Binder design against a DJ-1/PfpI family protein

The target is a DJ-1/PfpI family protein from Actinomycetes, and the sequence used may be one domain of it. The site centres on a strand running from V15 to V19. On one side lie Y27, I28, A34 and I37, and on the other a helical surface stretching from W103 to D118.

Target sequence: MPTSRSPTLDPSDYVAIVVPGGRAPEYIRNNKDAQRIVQYFFEKDRPVAATCHGPLLLAASGVLNGRTSSAYPELAVDVETAGGVFENGAAVVDGQLVTARAWPDNGPWMRAFLEVLDAAGARAAA

Starting design, a 66-residue minibinder: QSNKKFIYAARFRDGDRVFPLYLFGSREAVEALSRLFAEYQHLLDSGDYAIEADENGEPRVVRIDQ

All structures and outcomes here are computed predictions, and none has been measured. Each candidate is compared with the template, the best design so far. Names such as V18 always mean target residues, while binder residues go by position.

The first candidate swaps Y to W at position 22, on the binder's second strand, where the tyrosine makes a backbone hydrogen bond with V18 and rests against V18 and P20. Following the swap, predicted binding is essentially unaltered. Tryptophan keeps those contacts, apparently adding little, and the template stays.

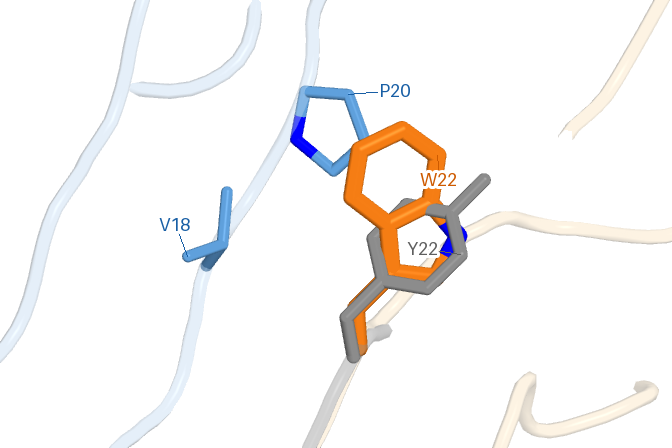
Y to W at position 22 beside target V18 and P20, with the old side chain gray, the new one orange and target residues blue. Throughout, dashed lines are the polar contacts of just the one model drawn; the description keeps to bonds found in a majority of the models.

The next swap is Y to E at position 22, the same residue lying over V18 and P20. If it were made, binding would probably be compromised. No reliable complex emerges, but a charged carboxylate is plausibly a poor partner for these nonpolar side chains.

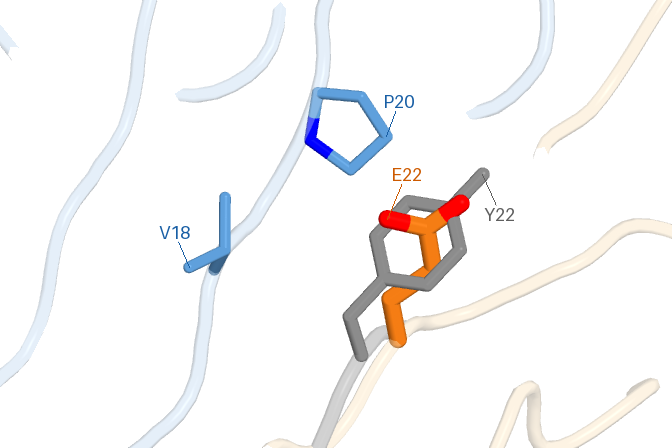
Y to E at position 22, with target V18 and P20.

On the first strand, F to W at position 12 replaces a ring that touches I28, N31, D33, A34 and I37. This binder is likely on par with the template. Tryptophan retains I28, N31 and A34 but loses D33 and I37, suggesting that the patch accepts a larger ring without rewarding it.

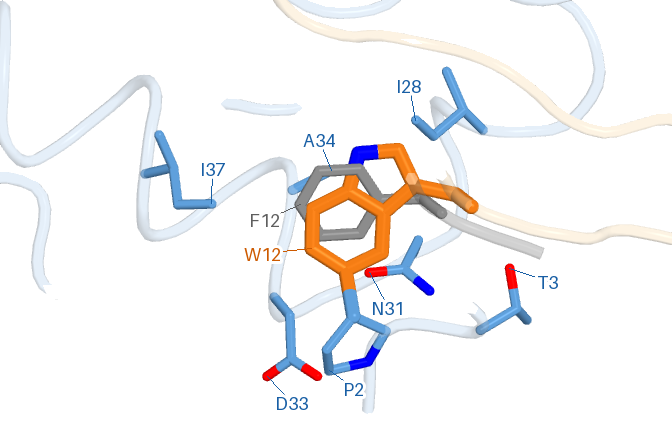
F to W at position 12, with target residues including I28, N31, A34 and I37.

One candidate combines F to Y at position 12, R to L at 17, L to H at 23 and G to L at 47. The phenylalanine covers the I28 patch, the arginine hydrogen-bonds to Y27, the leucine contacts L9, Y14 and F41, and the glycine grazes G22. The predicted verdict is destabilizing for binding. With no dependable structure, no single swap can be blamed.

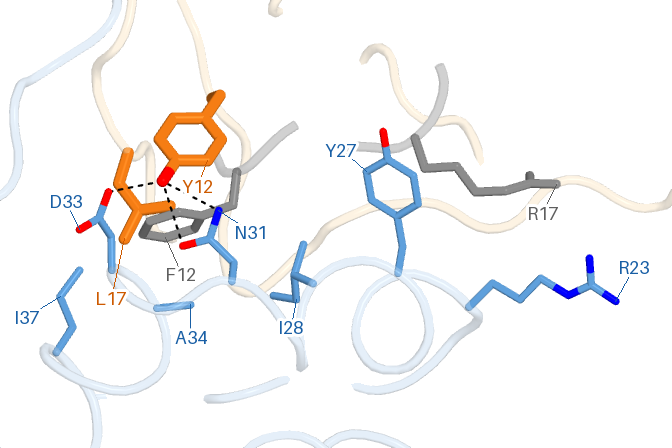
F to Y at position 12 and R to L at 17, with target residues including Y27, I28 and A34.

V to W at position 18 enlarges a second-strand residue that only brushes A24. Its modelled binding is judged equivalent to the template's. Tryptophan reaches R5 while neighbouring contacts with Y27, P20 and P25 drop away, so gains and losses may cancel.

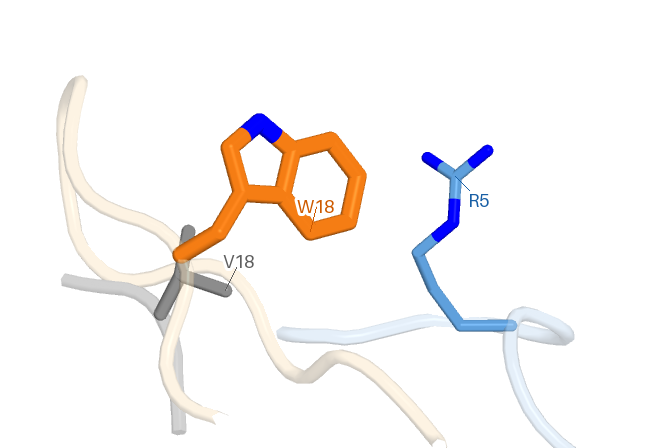
V to W at position 18, with target R5.

Next come Y to R at position 8, F to A at 19, A to V at 38 and Q to P at 41. The tyrosine touches L9 and Y14, the phenylalanine V19, P20, A24, P25 and I28, and the glutamine W103, while the helical alanine has no steady partner. Following these swaps, predicted binding is enhanced, and this becomes the template. Arginine and proline keep their predecessors' partners, valine reaches N106, and alanine sits against A24, Y27 and I28. Position 21 now also touches I28. Removing the ring may let the strand settle closer, but no swap can be credited alone.

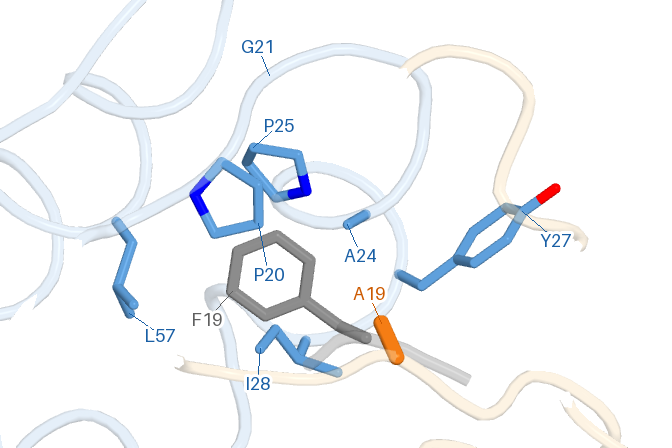
F to A at position 19, with target residues including P20, A24, Y27 and I28.

L to W at position 21 alters a second-strand side chain nestled among I17, V19, I28, A34 and L57. Binding would probably suffer. Tryptophan reaches I37 and V38 but leaves V19, and positions 8, 12 and 24 lose contacts. The hydrophobic pocket seems to fit leucine, with extra bulk disturbing the strands around it.

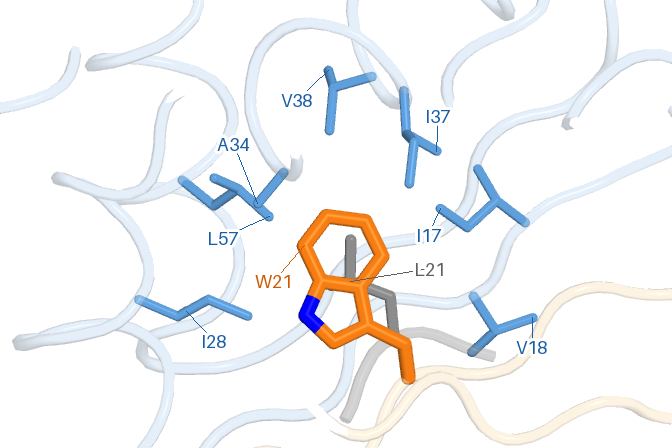
L to W at position 21, with target residues including I17, I28, V38 and L57.

Another candidate swaps G to V at position 25, S to V at 26, R to N at 27 and V to L at 30. The first two are loop residues that skim V15. On the helix, the arginine touches L114 and forms a salt bridge with D118, and the valine meets F113, L114 and L117. This binder is likely far looser than the template, and the model cannot place it confidently. Asparagine cannot make that salt bridge, though crowding from the other swaps could matter as much.

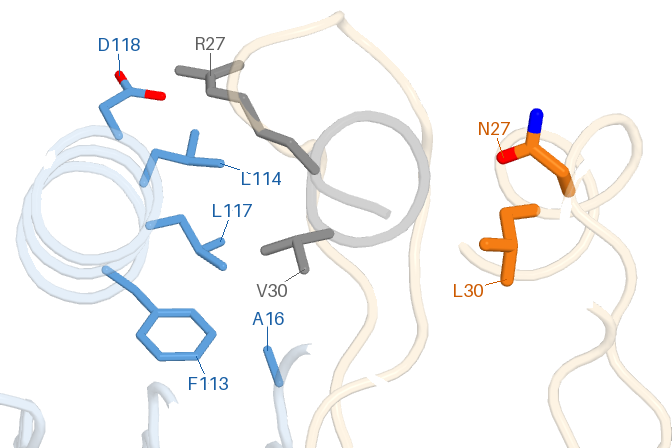
V to L at position 30 and R to N at 27, laid onto the earlier pose, with target F113, L114, L117 and D118.

F to L at position 12 comes with D to E at 14, L to H at 23 and P to T at 41. The old residues respectively cover the I28 patch, graze Y27, contact L9, P11, Y14 and F41, and rest on W103. The computed verdict is strongly destabilizing, with no trustworthy structure. Both candidates with histidine at 23 fare poorly, hinting that this spot prefers a nonpolar residue, but both also alter position 12.

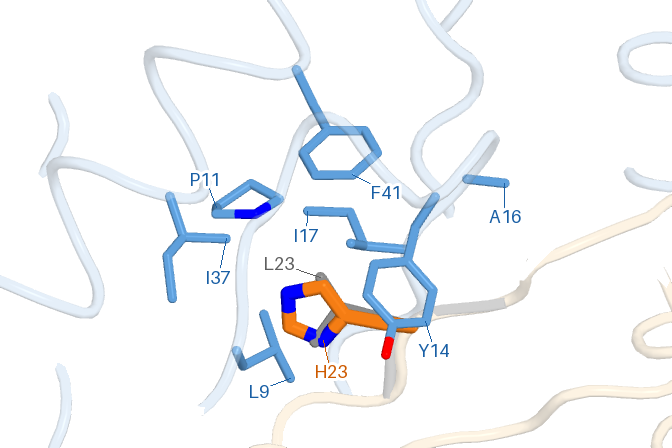
L to H at position 23, with target residues including L9, Y14 and F41.

F to M at position 24 changes a strand residue whose backbone pairs with V15 and A16 and whose ring covers A16, I17 and V18. Its predicted binding is judged worse. The complex is too uncertain to read, but flexible methionine may support this pairing less well than a rigid ring.

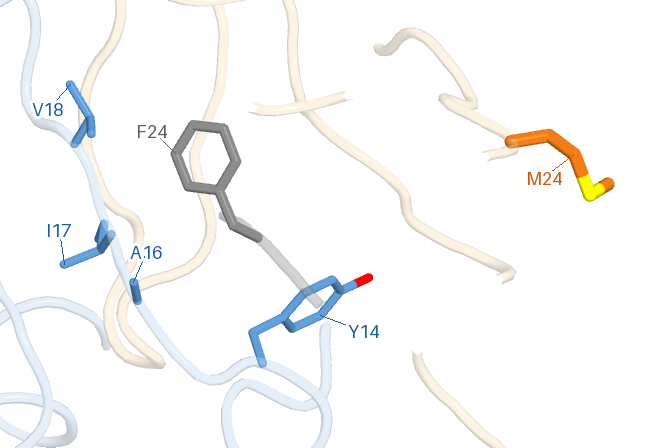
F to M at position 24, laid onto the earlier pose, with target Y14, A16, I17 and V18.

G to A at position 25 adds a methyl group in the loop after that strand, where glycine lightly touches D13, Y14 and V15. Following the swap, predicted binding is greatly enhanced, and it joins the template. Alanine's own contacts remain marginal. Elsewhere, position 37 trades V18 for M110, position 44 reaches P20, and the backbone hydrogen bond to N106 passes from position 37 to 41. A stiffer loop may seat the following helix better.

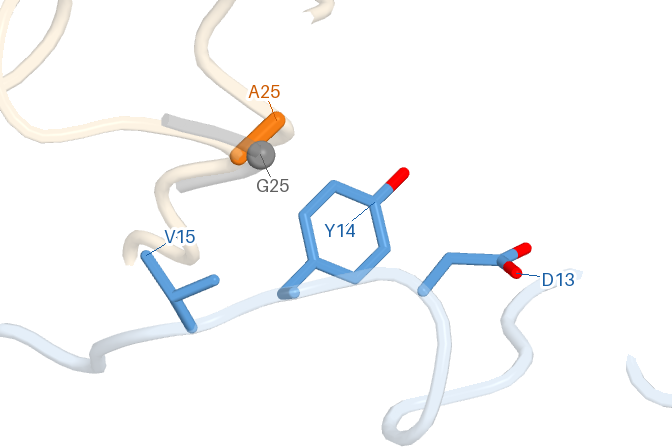
G to A at position 25, with target D13, Y14 and V15.

S to I at position 34 replaces a helix residue lying against M110. Binding would probably be untouched. Isoleucine adds L114, but position 31 loses that same partner and contacts with I28 and W109 lapse, which may offset the gain. The serine stays.

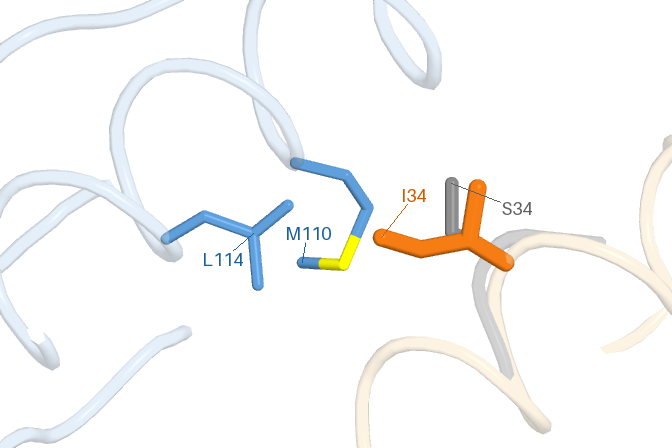
S to I at position 34, with target M110 and L114.

Y to W at position 22 is tried on this template, where tyrosine pairs with the V18 backbone and touches P20. This binder is likely looser than the template. Its contacts are unchanged and offer no explanation.

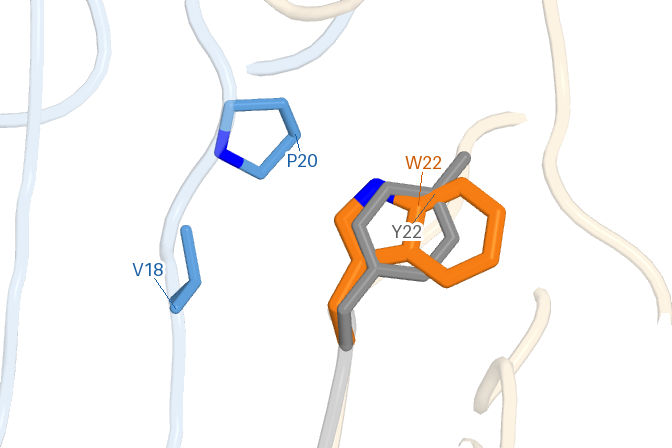
Y to W at position 22, with target V18 and P20.

F to A at position 12 removes the ring spanning I28, N31, D33, A34 and I37. The predicted verdict is strongly destabilizing. Alanine touches only Y27, and position 21 loses I17. Since tryptophan was tolerated earlier, the patch appears to need a large side chain covering it.

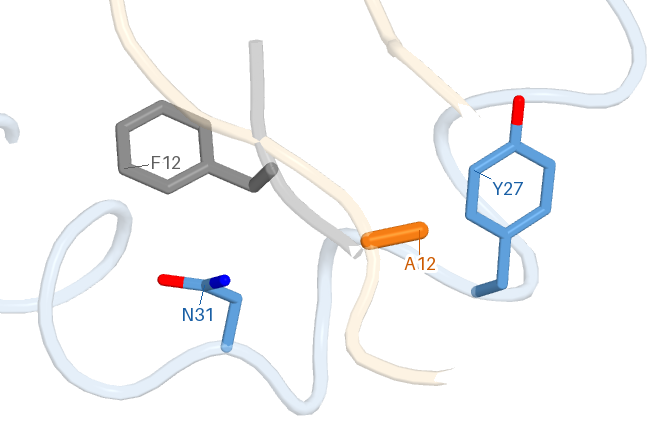
F to A at position 12, with the old binder laid onto the new pose and target Y27 and N31.

L to F at position 44 changes a loop residue that contacts P20, T51 and W109 and bonds to the G21 backbone. Its modelled binding is judged worse. Phenylalanine adds V18 and a backbone bond to G22, but position 41 loses W103 and position 45 loses C52. The ring may gain its contacts by displacing the rest of the loop.

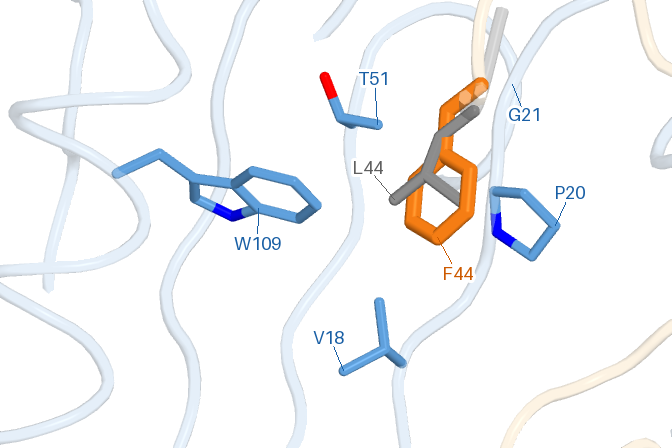
L to F at position 44, with target V18, P20, G21, T51 and W109.

Then come L to Q at position 21, E to F at 31, L to N at 44 and D to Y at 45. The leucines occupy the I17 pocket and the P20 patch, the glutamate touches L114, and the aspartate meets C52 and hydrogen-bonds to the W103 backbone. Following these swaps, predicted binding is sharply reduced. Glutamine keeps only I17 and L57, phenylalanine stays on L114, asparagine has no steady partner, and tyrosine shifts to G21 and G22. Polar amides in two hydrophobic spots are a plausible cause, though neither is tested alone.

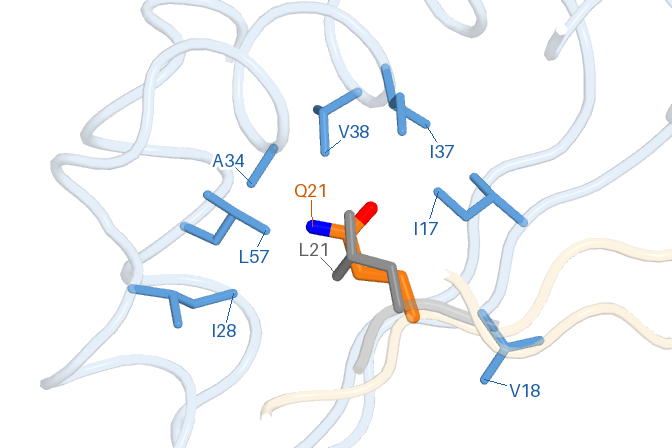
L to Q at position 21, with target residues including I17, I28, A34 and L57.

A further candidate swaps R to Y at position 13, S to Y at 26, F to H at 37 and H to L at 42. The arginine makes a backbone hydrogen bond with N31, the serine skims V15, the phenylalanine lies on N106, W109 and M110, and the histidine touches W103. Binding would probably be badly compromised. Position 13 moves to R5 and position 37 loses M110, while 26 and 42 keep their partners. Either shift could contribute.

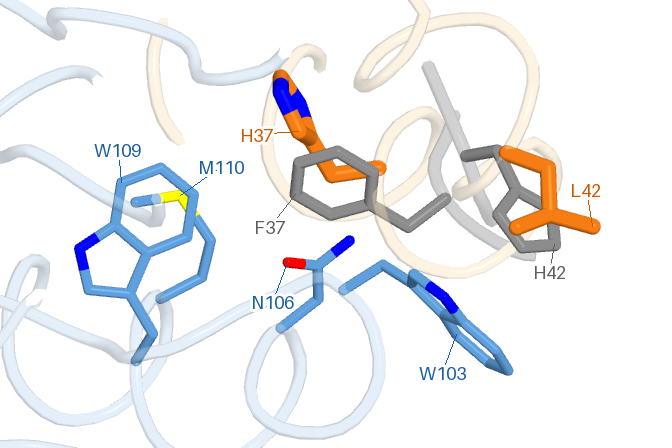
F to H at position 37 and H to L at 42, with target W103, N106, W109 and M110.

F to R at position 6 changes a loop residue with no steady target contact. This binder is likely tighter and becomes the template. Arginine has no steady partner either, and the only addition is position 23 touching I17. The contacts do little to explain the gain, though a charged residue may better suit a spot outside the interface.

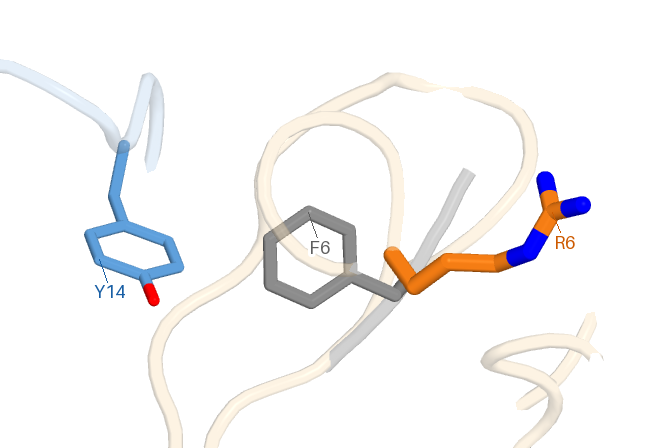
F to R at position 6, with target Y14.

Y to W at position 22 returns on the new template, where tyrosine still pairs with V18 and touches P20. The computed verdict is strongly destabilizing. Tryptophan adds packing against V18, but position 13 loses its bond to N31 and the contacts around N106 rearrange. Having been neutral on the starting design, the larger ring may be harder to accommodate as the surrounding fit changes.

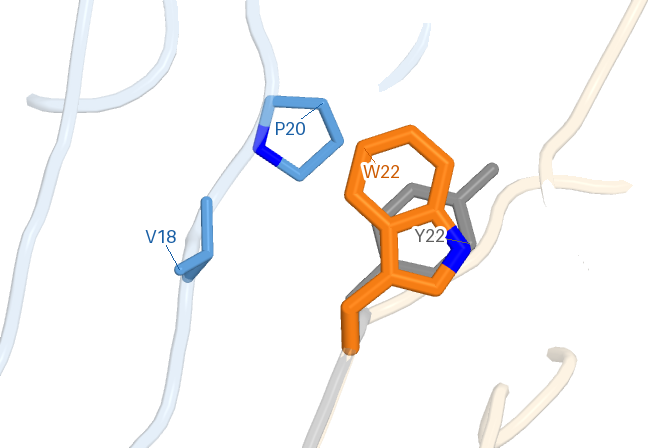
Y to W at position 22, with target V18 and P20.

The best design carries R at positions 6 and 8, A at 19 and 25, V at 38 and P at 41. It is predicted to bind far better than the start, with a confidently modelled interface.

Final sequence: QSNKKRIRAARFRDGDRVAPLYLFASREAVEALSRLFVEYPHLLDSGDYAIEADENGEPRVVRIDQ

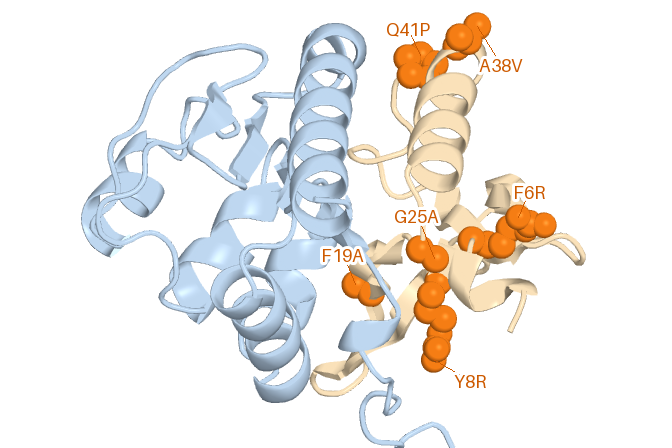
The final complex, with the target pale blue, the binder pale orange and side chains that differ from the start as orange spheres.

The predictions favor a binder strand that pairs with target V15, A16 and V18, with tyrosine at position 22 and phenylalanine at 24. Beside it, they favor leucine at 21 in the I17 pocket, a large aromatic at 12 over I28 and A34, and probably a nonpolar residue at 23. Alanine is preferred to glycine at 25, arginine to phenylalanine at 6, and a small residue is accommodated at 19. Leucine suits position 44 against P20 and W109. Arginine at 27, valine at 30 and phenylalanine at 37 hold the target's helical surface in the model, although they were only changed in groups. The predictions argue against shrinking position 12, putting a negative charge at 22, or adding bulk at 21, 22 or 44, even when the larger side chain reaches more of the target.